Biochemist: The target is a DUF7768 domain-containing protein from Candidatus Saccharibacteria.

Its sequence: MMTERQMRPQVQIESPFMASTRDGIAVRVVYLMNAMRHSMFERGEAPYASHIINTLVTDDTSALEREIGIEAGLVIGGKADYTAVYTDLGISSGMEHGIQRAEREGRPIVYRRLYNNALSLQELEALIRSTSPRPIEAIEALYGHILR

The starting minibinder: MARVYKVRFEGKAYLILVVQNEDDPSKYFAIVAEVADEDFEKATSDSSYGFDGKIVGSDASLIEDYSEEQLRELVRRYE

In silico complex, binder last:
């Protein structure tokens, strides 16, 4: 039993994930990793993002496994204390659906950015790559197959 | 692309986040939040931060650069 110690809030992370190139995927995964690090270490939160985990354990060519993975992510996301939307790369339709779901289910939403307003998209992507917490080649190898 | 603006209106402090629609780069979401003075003063183009906001617009008529009057109009939509 926790006595007086405050627990970390559970936070559903909304961030873009899909892209049309392997490099675009890698950039988005690095961005999500940095968003999760910001949540965990700067905001004192317990972040969760289903895509970064589910990609490692599901067969993305199986419609059934994709459906089950989506449902599992929604169950966990529904238990979050609030949703944090990381907006530097924009808001995708998948993120918009997550925002709408949080609203329907009464979860608070906060909007965040990690990088400078002045950057062009190209400069932003380069900065994201340069701040990768892991070798970008390894990230591409693990996630680059989920092209859209 | 995301940009943050700040504006004071009727004695209150607001942050406005304008975010590009990733699926349609010609469109933007506008997100408005009333914030405490401390958060308003800390908000800069070079720092990360969070706020509870409400989407008030997502159509192509929202421009990338806003005048102070345009920012105030977005705040009026926030209610």
């Amino acid at each position: 039993m926790m006595t007086e110690r405050q627990m970390r809030p559970q936070v559903q992370i909304e961030s873009p994930f899909m892209a049309s190139t392997r490099d675009g995927i890698a950039v988005r995964v690095v961005y999500l990793m940095n968003a999760m690090r910001h949540s965990m270490f700067e905001r004192g939160e317990a972040p969760y993002a289903s895509h970064i985990i589910n990609t490692l354990v599901t067969d993305d060519t199986s419609a059934l496994e994709r459906e089950i993975g989506i449902e599992a992510g929604l169950v966990i996301g529904g238990k979050a204390d609030y949703t944090a939307v990381y907006t530097d790369l924009g808001i995708s339709s998948g993120m918009e659906h997550g925002i709408q779901r949080a609203e329907r289910e009464g979860r608070p939403i906060v909007y965040r950015r990690l990088y400078n307003n002045a950057l062009s998209l190209q400069e932003l992507e380069a900065l994201i790559r340069s701040t990768s917490p892991r070798p970008i080649e390894a990230i591409e190898a693990l996630y680059g197959h989920i092209l859209r | 692309m995301a940009r943050v603006y700040k504006v004071r209106f009727e004695g209150k402090a607001y942050l406005i986040l304008v975010v590009q629609n990733e699926d349609d780069p010609s469109k933007y979401f506008a997100i408005v939040a009333e914030v405490a003075d401390e958060d308003f003063e800390k908000a800069t183009s070079d720092s990360s931060y969070g706020f509870d906001g409400k989407i008030v617009g997502s159509d192509a008529s929202l421009i990338e650069d806003y005048s102070e009057e345009q920012l105030r109009e977005l705040v009026r939509r926030y209610e």

All structures and outcomes here are predicted, and none is measured.

The first step is D46L, at a binder loop aspartate that grazes target Arg113 and Asn116. Is predicted binding better or worse?

Structural biologist: Neither; it looks about equal, so the starting design stays. Leucine only brushes target Asn116, and binder Ser45 loses its backbone hydrogen bond to target Arg113. This side chain seems to contribute little.

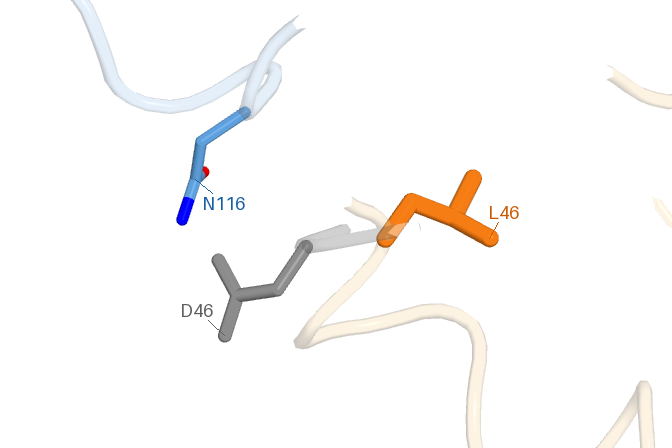
D46L beside target Asn116, with the old side chain gray, the new one orange and target residues blue. The close-ups each come from a single predicted structure, whose polar contacts are dashed; only those that persist from model to model count as bonds in the text.

Biochemist: Binder loop residue Glu22 forms a salt bridge with target Arg28, touches Pro16 and Ser92, and pairs backbones with Ile91. How does E22W change affinity?

Structural biologist: The prediction leaves it about unchanged. Tryptophan gives up the salt bridge but lies against target Arg28, Leu89 and Ser92, and the backbone bond survives. New packing may offset the lost charge pair. The edit is not kept.

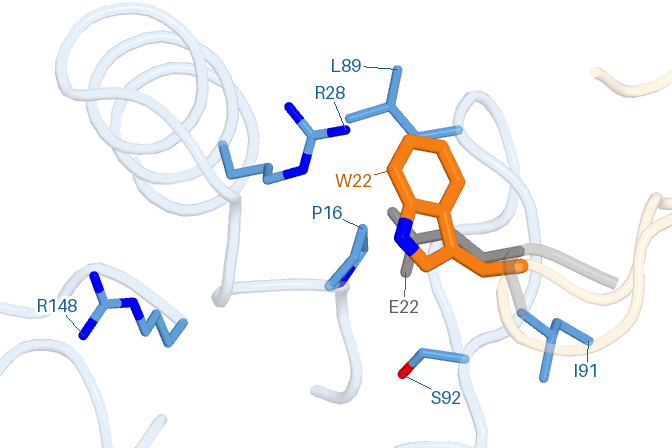
E22W among target Pro16, Arg28, Leu89, Ile91 and Ser92.

Biochemist: Its loop neighbour Asp23 hydrogen-bonds to the backbone and side chain of target Ser93. Before I order D23F, does it hurt binding?

Structural biologist: Yes, predicted binding suffers. No reliable pose emerges, so the new contacts are unknown. A phenyl ring cannot replace the carboxylate's hydrogen bonds, which is the likely cost.

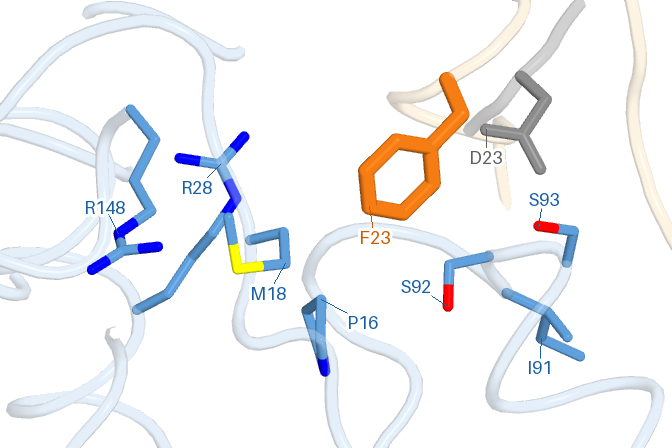
D23F near target Ser92, Ser93 and Arg148.

Biochemist: Ile31, on the binder's third strand, rests against target Tyr111. What would you expect from I31F?

Structural biologist: Expect weaker binding. The binder cannot be placed with confidence, but I suspect the rigid ring fits poorly in a space that suits isoleucine.

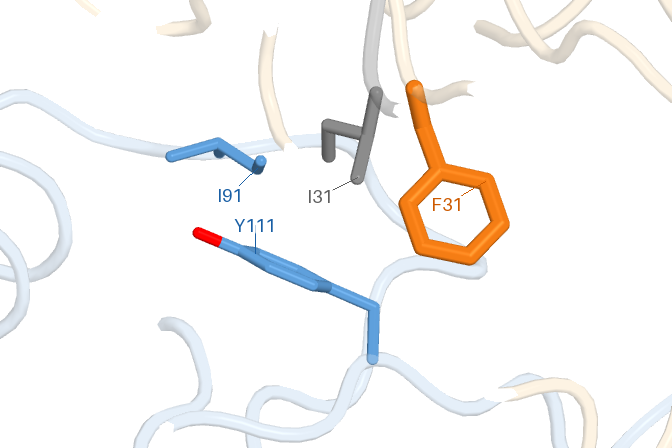
I31F beside target Ile91 and Tyr111.

Biochemist: Phe51, on the binder's fourth strand, pairs backbones with target Tyr111. Does F51D bind better or worse than the best design so far?

Structural biologist: Neither; modelled binding is similar, and Phe51 stays. Aspartate only skims target Ile109 and Val110, and binder Val4 stops packing against target Arg113. The ring appears dispensable for binding, though the contacts do not explain why these losses cost so little.

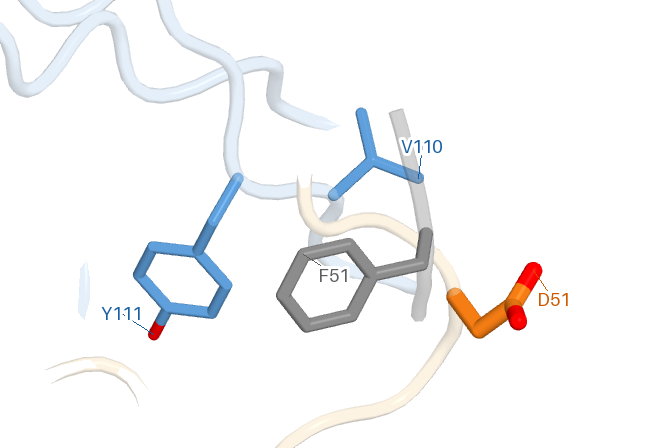
F51D beside target Val110 and Tyr111.

Biochemist: Next on that strand, Asp52 lightly touches target Ile109 and Val110. What does D52P do to affinity?

Structural biologist: It raises predicted affinity, and D52P is carried forward. Proline makes the same faint contacts, so these do not explain the gain. Its ring restricts the backbone and might hold the strand's end in a shape suited to binding.

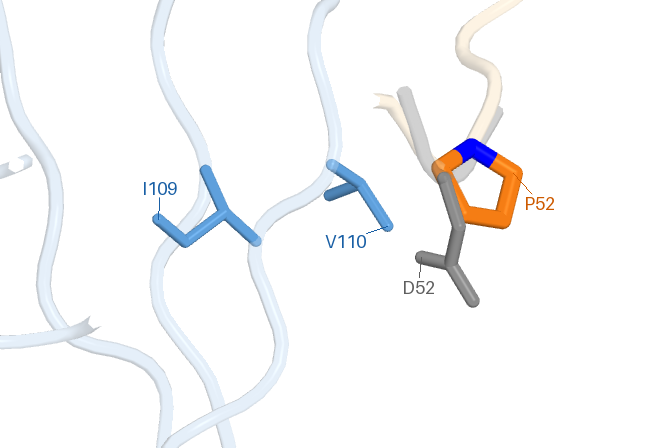
D52P beside target Ile109 and Val110.

Biochemist: With Pro52 in place, the next step is S48N, at a binder loop serine that leans on target Leu114. Does it harm binding?

Structural biologist: No, it is predicted to be essentially neutral, and is set aside. Asparagine leans on target Arg113 instead, perhaps an even trade. A salt bridge that the best design so far makes between binder Asp23 and target Arg148 also disappears.

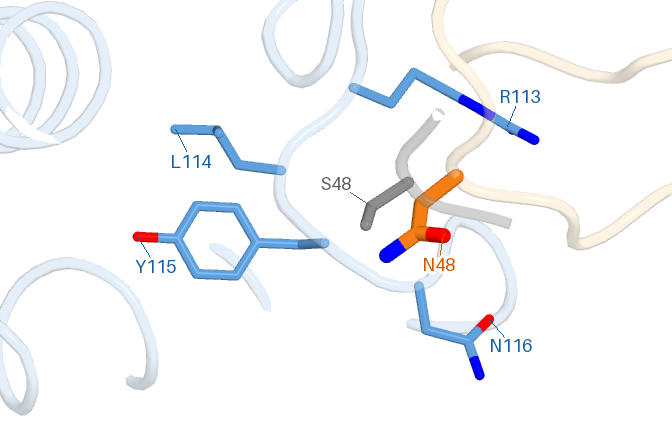
S48N near target Arg113, Leu114, Tyr115 and Asn116.

Biochemist: Binder Gly53, in the loop after the fourth strand, sits just within reach of target Ile109 and Tyr111. What should I expect from G53F?

Structural biologist: Weaker binding is predicted, with no dependable pose to inspect. The ring may lack room, or the loop may need a backbone shape that glycine adopts more easily.

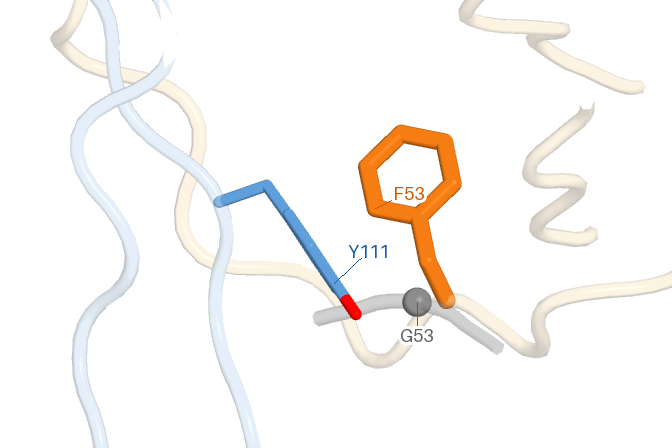
G53F beside target Tyr111.

Biochemist: Back to binder Ser48, against target Leu114. Does S48G leave binding better or worse?

Structural biologist: Neither, by the prediction, so serine stays. The glycine backbone hydrogen-bonds to target Arg43 and to the backbone of Arg113. Added flexibility may cancel that benefit, and with asparagine also neutral, the position seems tolerant.

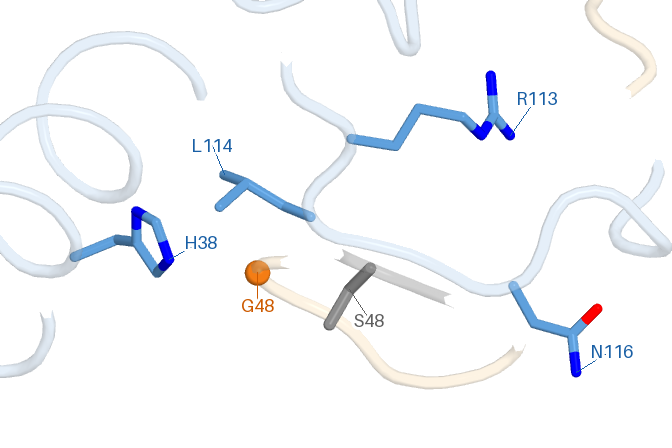
S48G near target His38, Arg113, Leu114 and Asn116.

Biochemist: I31W again replaces the binder isoleucine that rests on target Tyr111. How does affinity respond?

Structural biologist: Predicted affinity falls sharply, and no trustworthy pose results. Tryptophan is larger than phenylalanine and takes a larger penalty, which suggests a size limit at this hydrophobic contact.

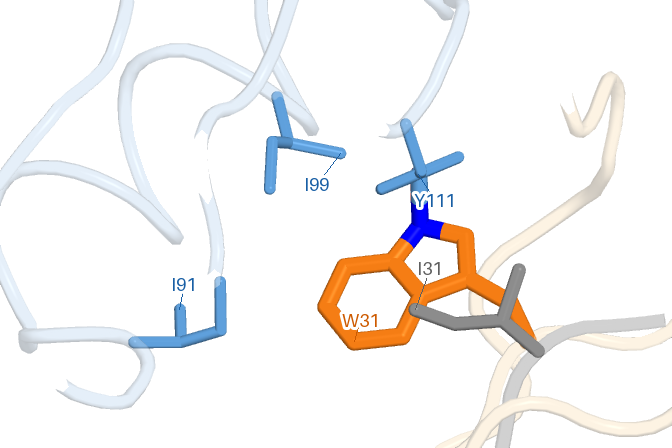
I31W among target Ile91, Ile99 and Tyr111.

Biochemist: G53Q replaces the binder glycine at the edge of target Ile109 and Tyr111. Would ordering it cost me binding?

Structural biologist: Yes, modelled binding weakens. Glutamine only grazes target Ile109, and binder Asp23 loses its salt bridge to target Arg148. An aromatic and a polar replacement both do worse, pointing to limited space or a need for glycine's backbone freedom.

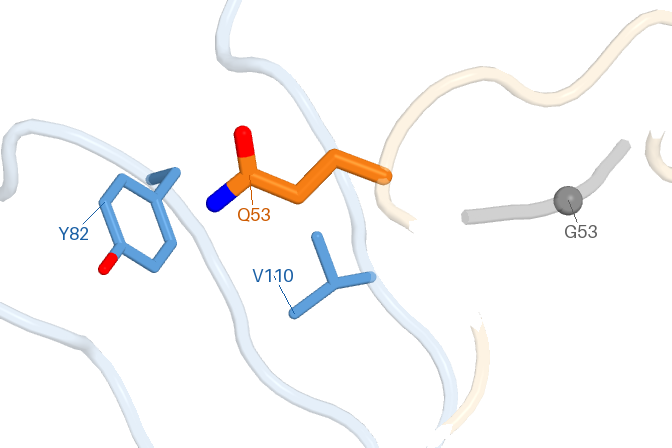
G53Q near target Tyr82 and Val110, with the old binder laid onto the new pose.

Biochemist: Binder loop residue Ser45 makes only glancing contact with target Asn116. What would you expect if S45T were tested?

Structural biologist: Expect roughly unchanged binding, so it is not adopted. Threonine finds no lasting target contact, and the bridge from binder Asp23 to target Arg148 drops out again. The extra methyl group probably has nothing to press against.

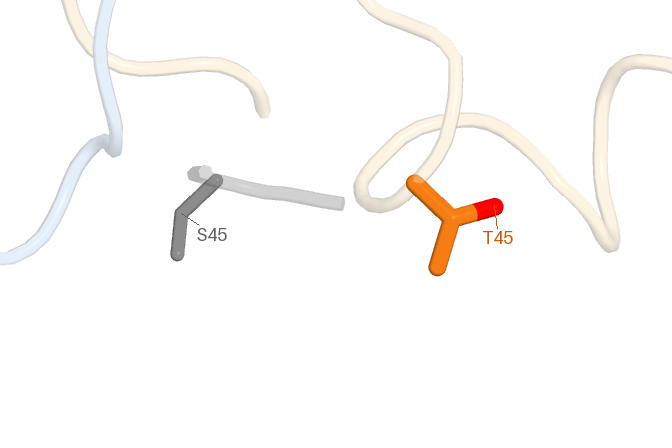
S45T with the old binder laid onto the new pose and no target residue close enough to draw.

Biochemist: Gly50, on the binder's fourth strand, scarcely reaches target Tyr111 and Arg112. Is G50S better or worse than the best design so far?

Structural biologist: Far better in predicted binding, and G50S joins D52P. Serine hydrogen-bonds to target Arg112 and nestles against it. Binder Tyr49 gains a hydrogen bond to target Thr87 and packing with Tyr111, while the backbone of binder Asp46 bonds to target Arg113. A small hydroxyl suits the arginine's polar end, and replacing glycine probably steadies the strand so that its neighbours engage too.

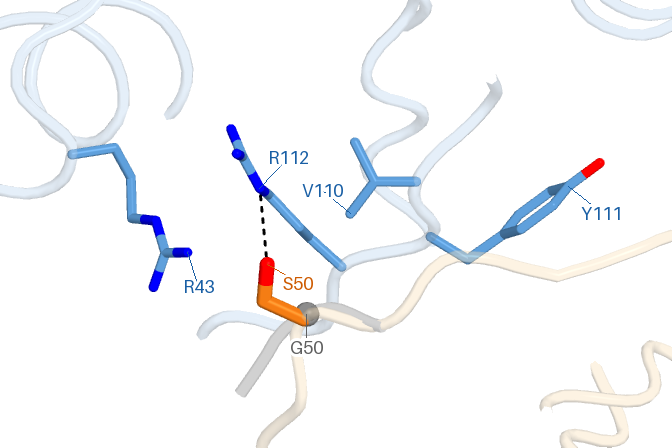
G50S among target Arg43, Val110, Tyr111 and Arg112.

Biochemist: In D52P+G50S, the backbone of binder Ser45 hydrogen-bonds to target Arg113. How does S45D change affinity?

Structural biologist: Computed affinity stays about level, and serine is retained. The aspartate's backbone bonds to target Arg113 and Asn117, but binder Asp46 loses its bond to that arginine. This position seems to work through its backbone, which also fits the neutral threonine.

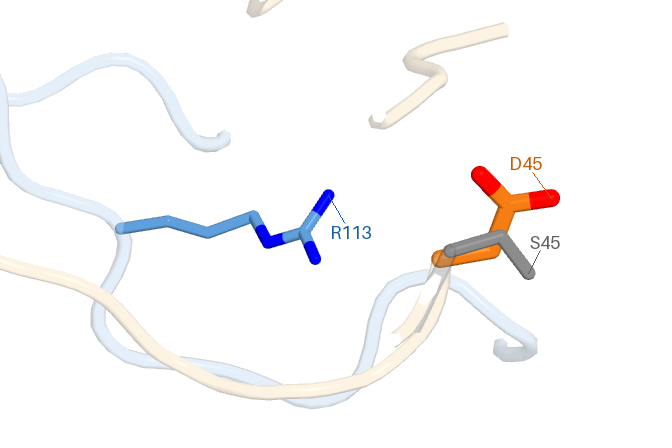
S45D beside target Arg113.

Biochemist: Val4, on the binder's first strand, now just brushes target Arg113. Before V4S goes on the order sheet, does it hurt?

Structural biologist: Yes, predicted binding suffers badly. Serine hydrogen-bonds to target Arg113 and the binder's N-terminus gains contacts, but binder Tyr49 loses its bond to target Thr87 and its packing with Tyr111, and binder Asp46 its bond to target Arg113. Valine favors strands and may support the arrangement behind those apparently more valuable contacts.

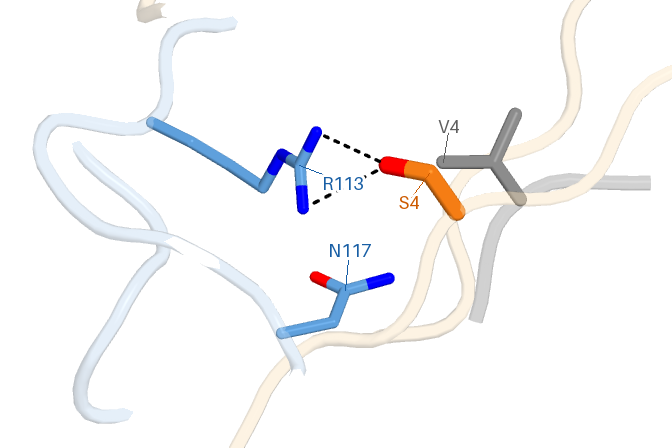
V4S near target Arg113 and Asn117.

Biochemist: Met1, at the binder's tip, lightly touches target Leu119 and Ser120. What do you expect of M1P?

Structural biologist: Expect weaker binding. Proline has no steady contact with the target, although binder Glu22 gains packing against target Pro16. Such small contact changes do not clearly explain the drop.

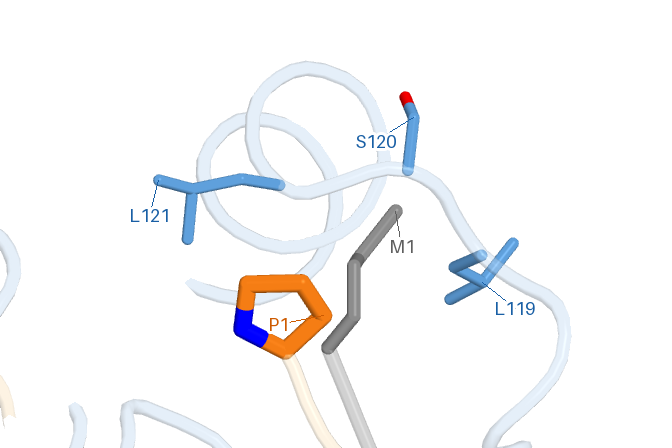
M1P near target Leu119, Ser120 and Leu121.

Biochemist: Binder Ser50 lies against target Arg112 and hydrogen-bonds to it. Does S50P leave binding better or worse?

Structural biologist: Far worse, in the prediction. Proline touches target Arg43 and Val110 instead. Binder Asp46 and Ser47 lose their backbone bonds to target Arg113, and binder Tyr49 its bond to target Thr87. Lacking both a hydroxyl and a backbone NH, proline probably unsettles this whole stretch.

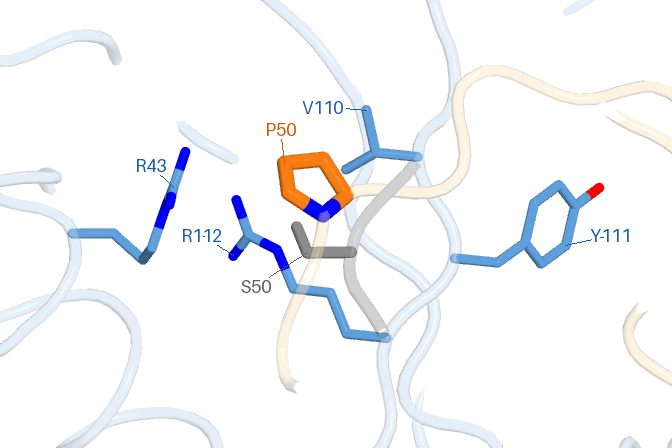
S50P among target Arg43, Val110, Tyr111 and Arg112.

Biochemist: And how does affinity change with S50M, at the same serine bonded to target Arg112?

Structural biologist: Predicted affinity drops steeply. Methionine lies against target Val110 and Arg112 without the hydrogen bond. Binder Ser45 and Asp46 lose their bonds to target Arg113, and binder Tyr49 its bond to target Thr87. Greasy bulk seems a poor substitute for a small polar group here.

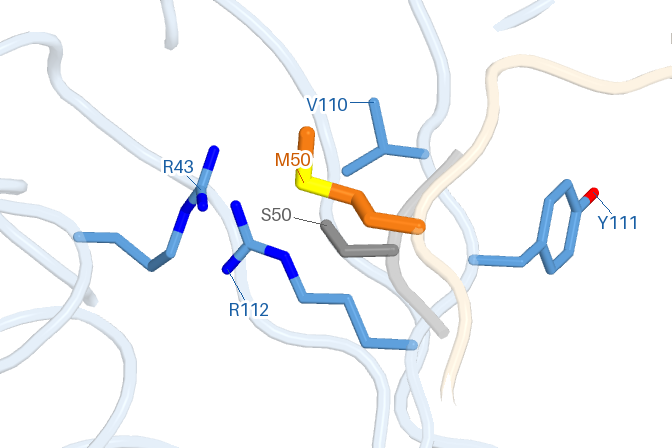
S50M among target Arg43, Val110, Tyr111 and Arg112.

Biochemist: Which design is best overall?

Structural biologist: D52P+G50S, which has a confidently modelled interface and is predicted to bind far better than the start.

Its sequence: MARVYKVRFEGKAYLILVVQNEDDPSKYFAIVAEVADEDFEKATSDSSYSFPGKIVGSDASLIEDYSEEQLRELVRRYE

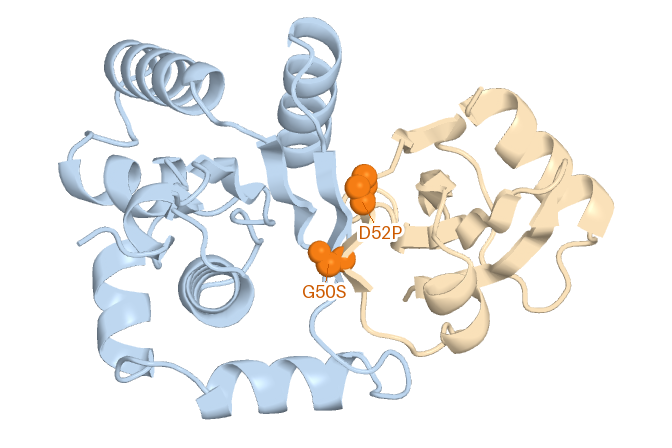
The final complex, with the target pale blue, the binder pale orange and the side chains changed by D52P+G50S as orange spheres.

Biochemist: So what does this target want from a binder?

Structural biologist: The predictions favor a strand laid along the target, with binder Tyr49, Phe51 and Gly53 pairing backbones with target Arg113, Tyr111 and Ile109. Within that stretch they favor a small hydroxyl at 50 for target Arg112, proline at 52 and glycine at 53.

They also favor a moderately sized aliphatic residue at binder 31, against target Tyr111, and valine at 4. Binder Val19, Phe29 and Ile55 add hydrophobic packing around target Ile91, Ile99 and Tyr111, though no edit tests them. Binder Gln20 and Glu22 pair backbones with target Ile91, and position 23 appears to need a hydrogen-bond acceptor for target Ser93.

Binder positions 22, 45, 46, 48 and 51 tolerate the replacements tried. The predictions argue against aromatic bulk at 23 or 31, large side chains at 53, proline or methionine at 50, serine at 4 and proline at 1.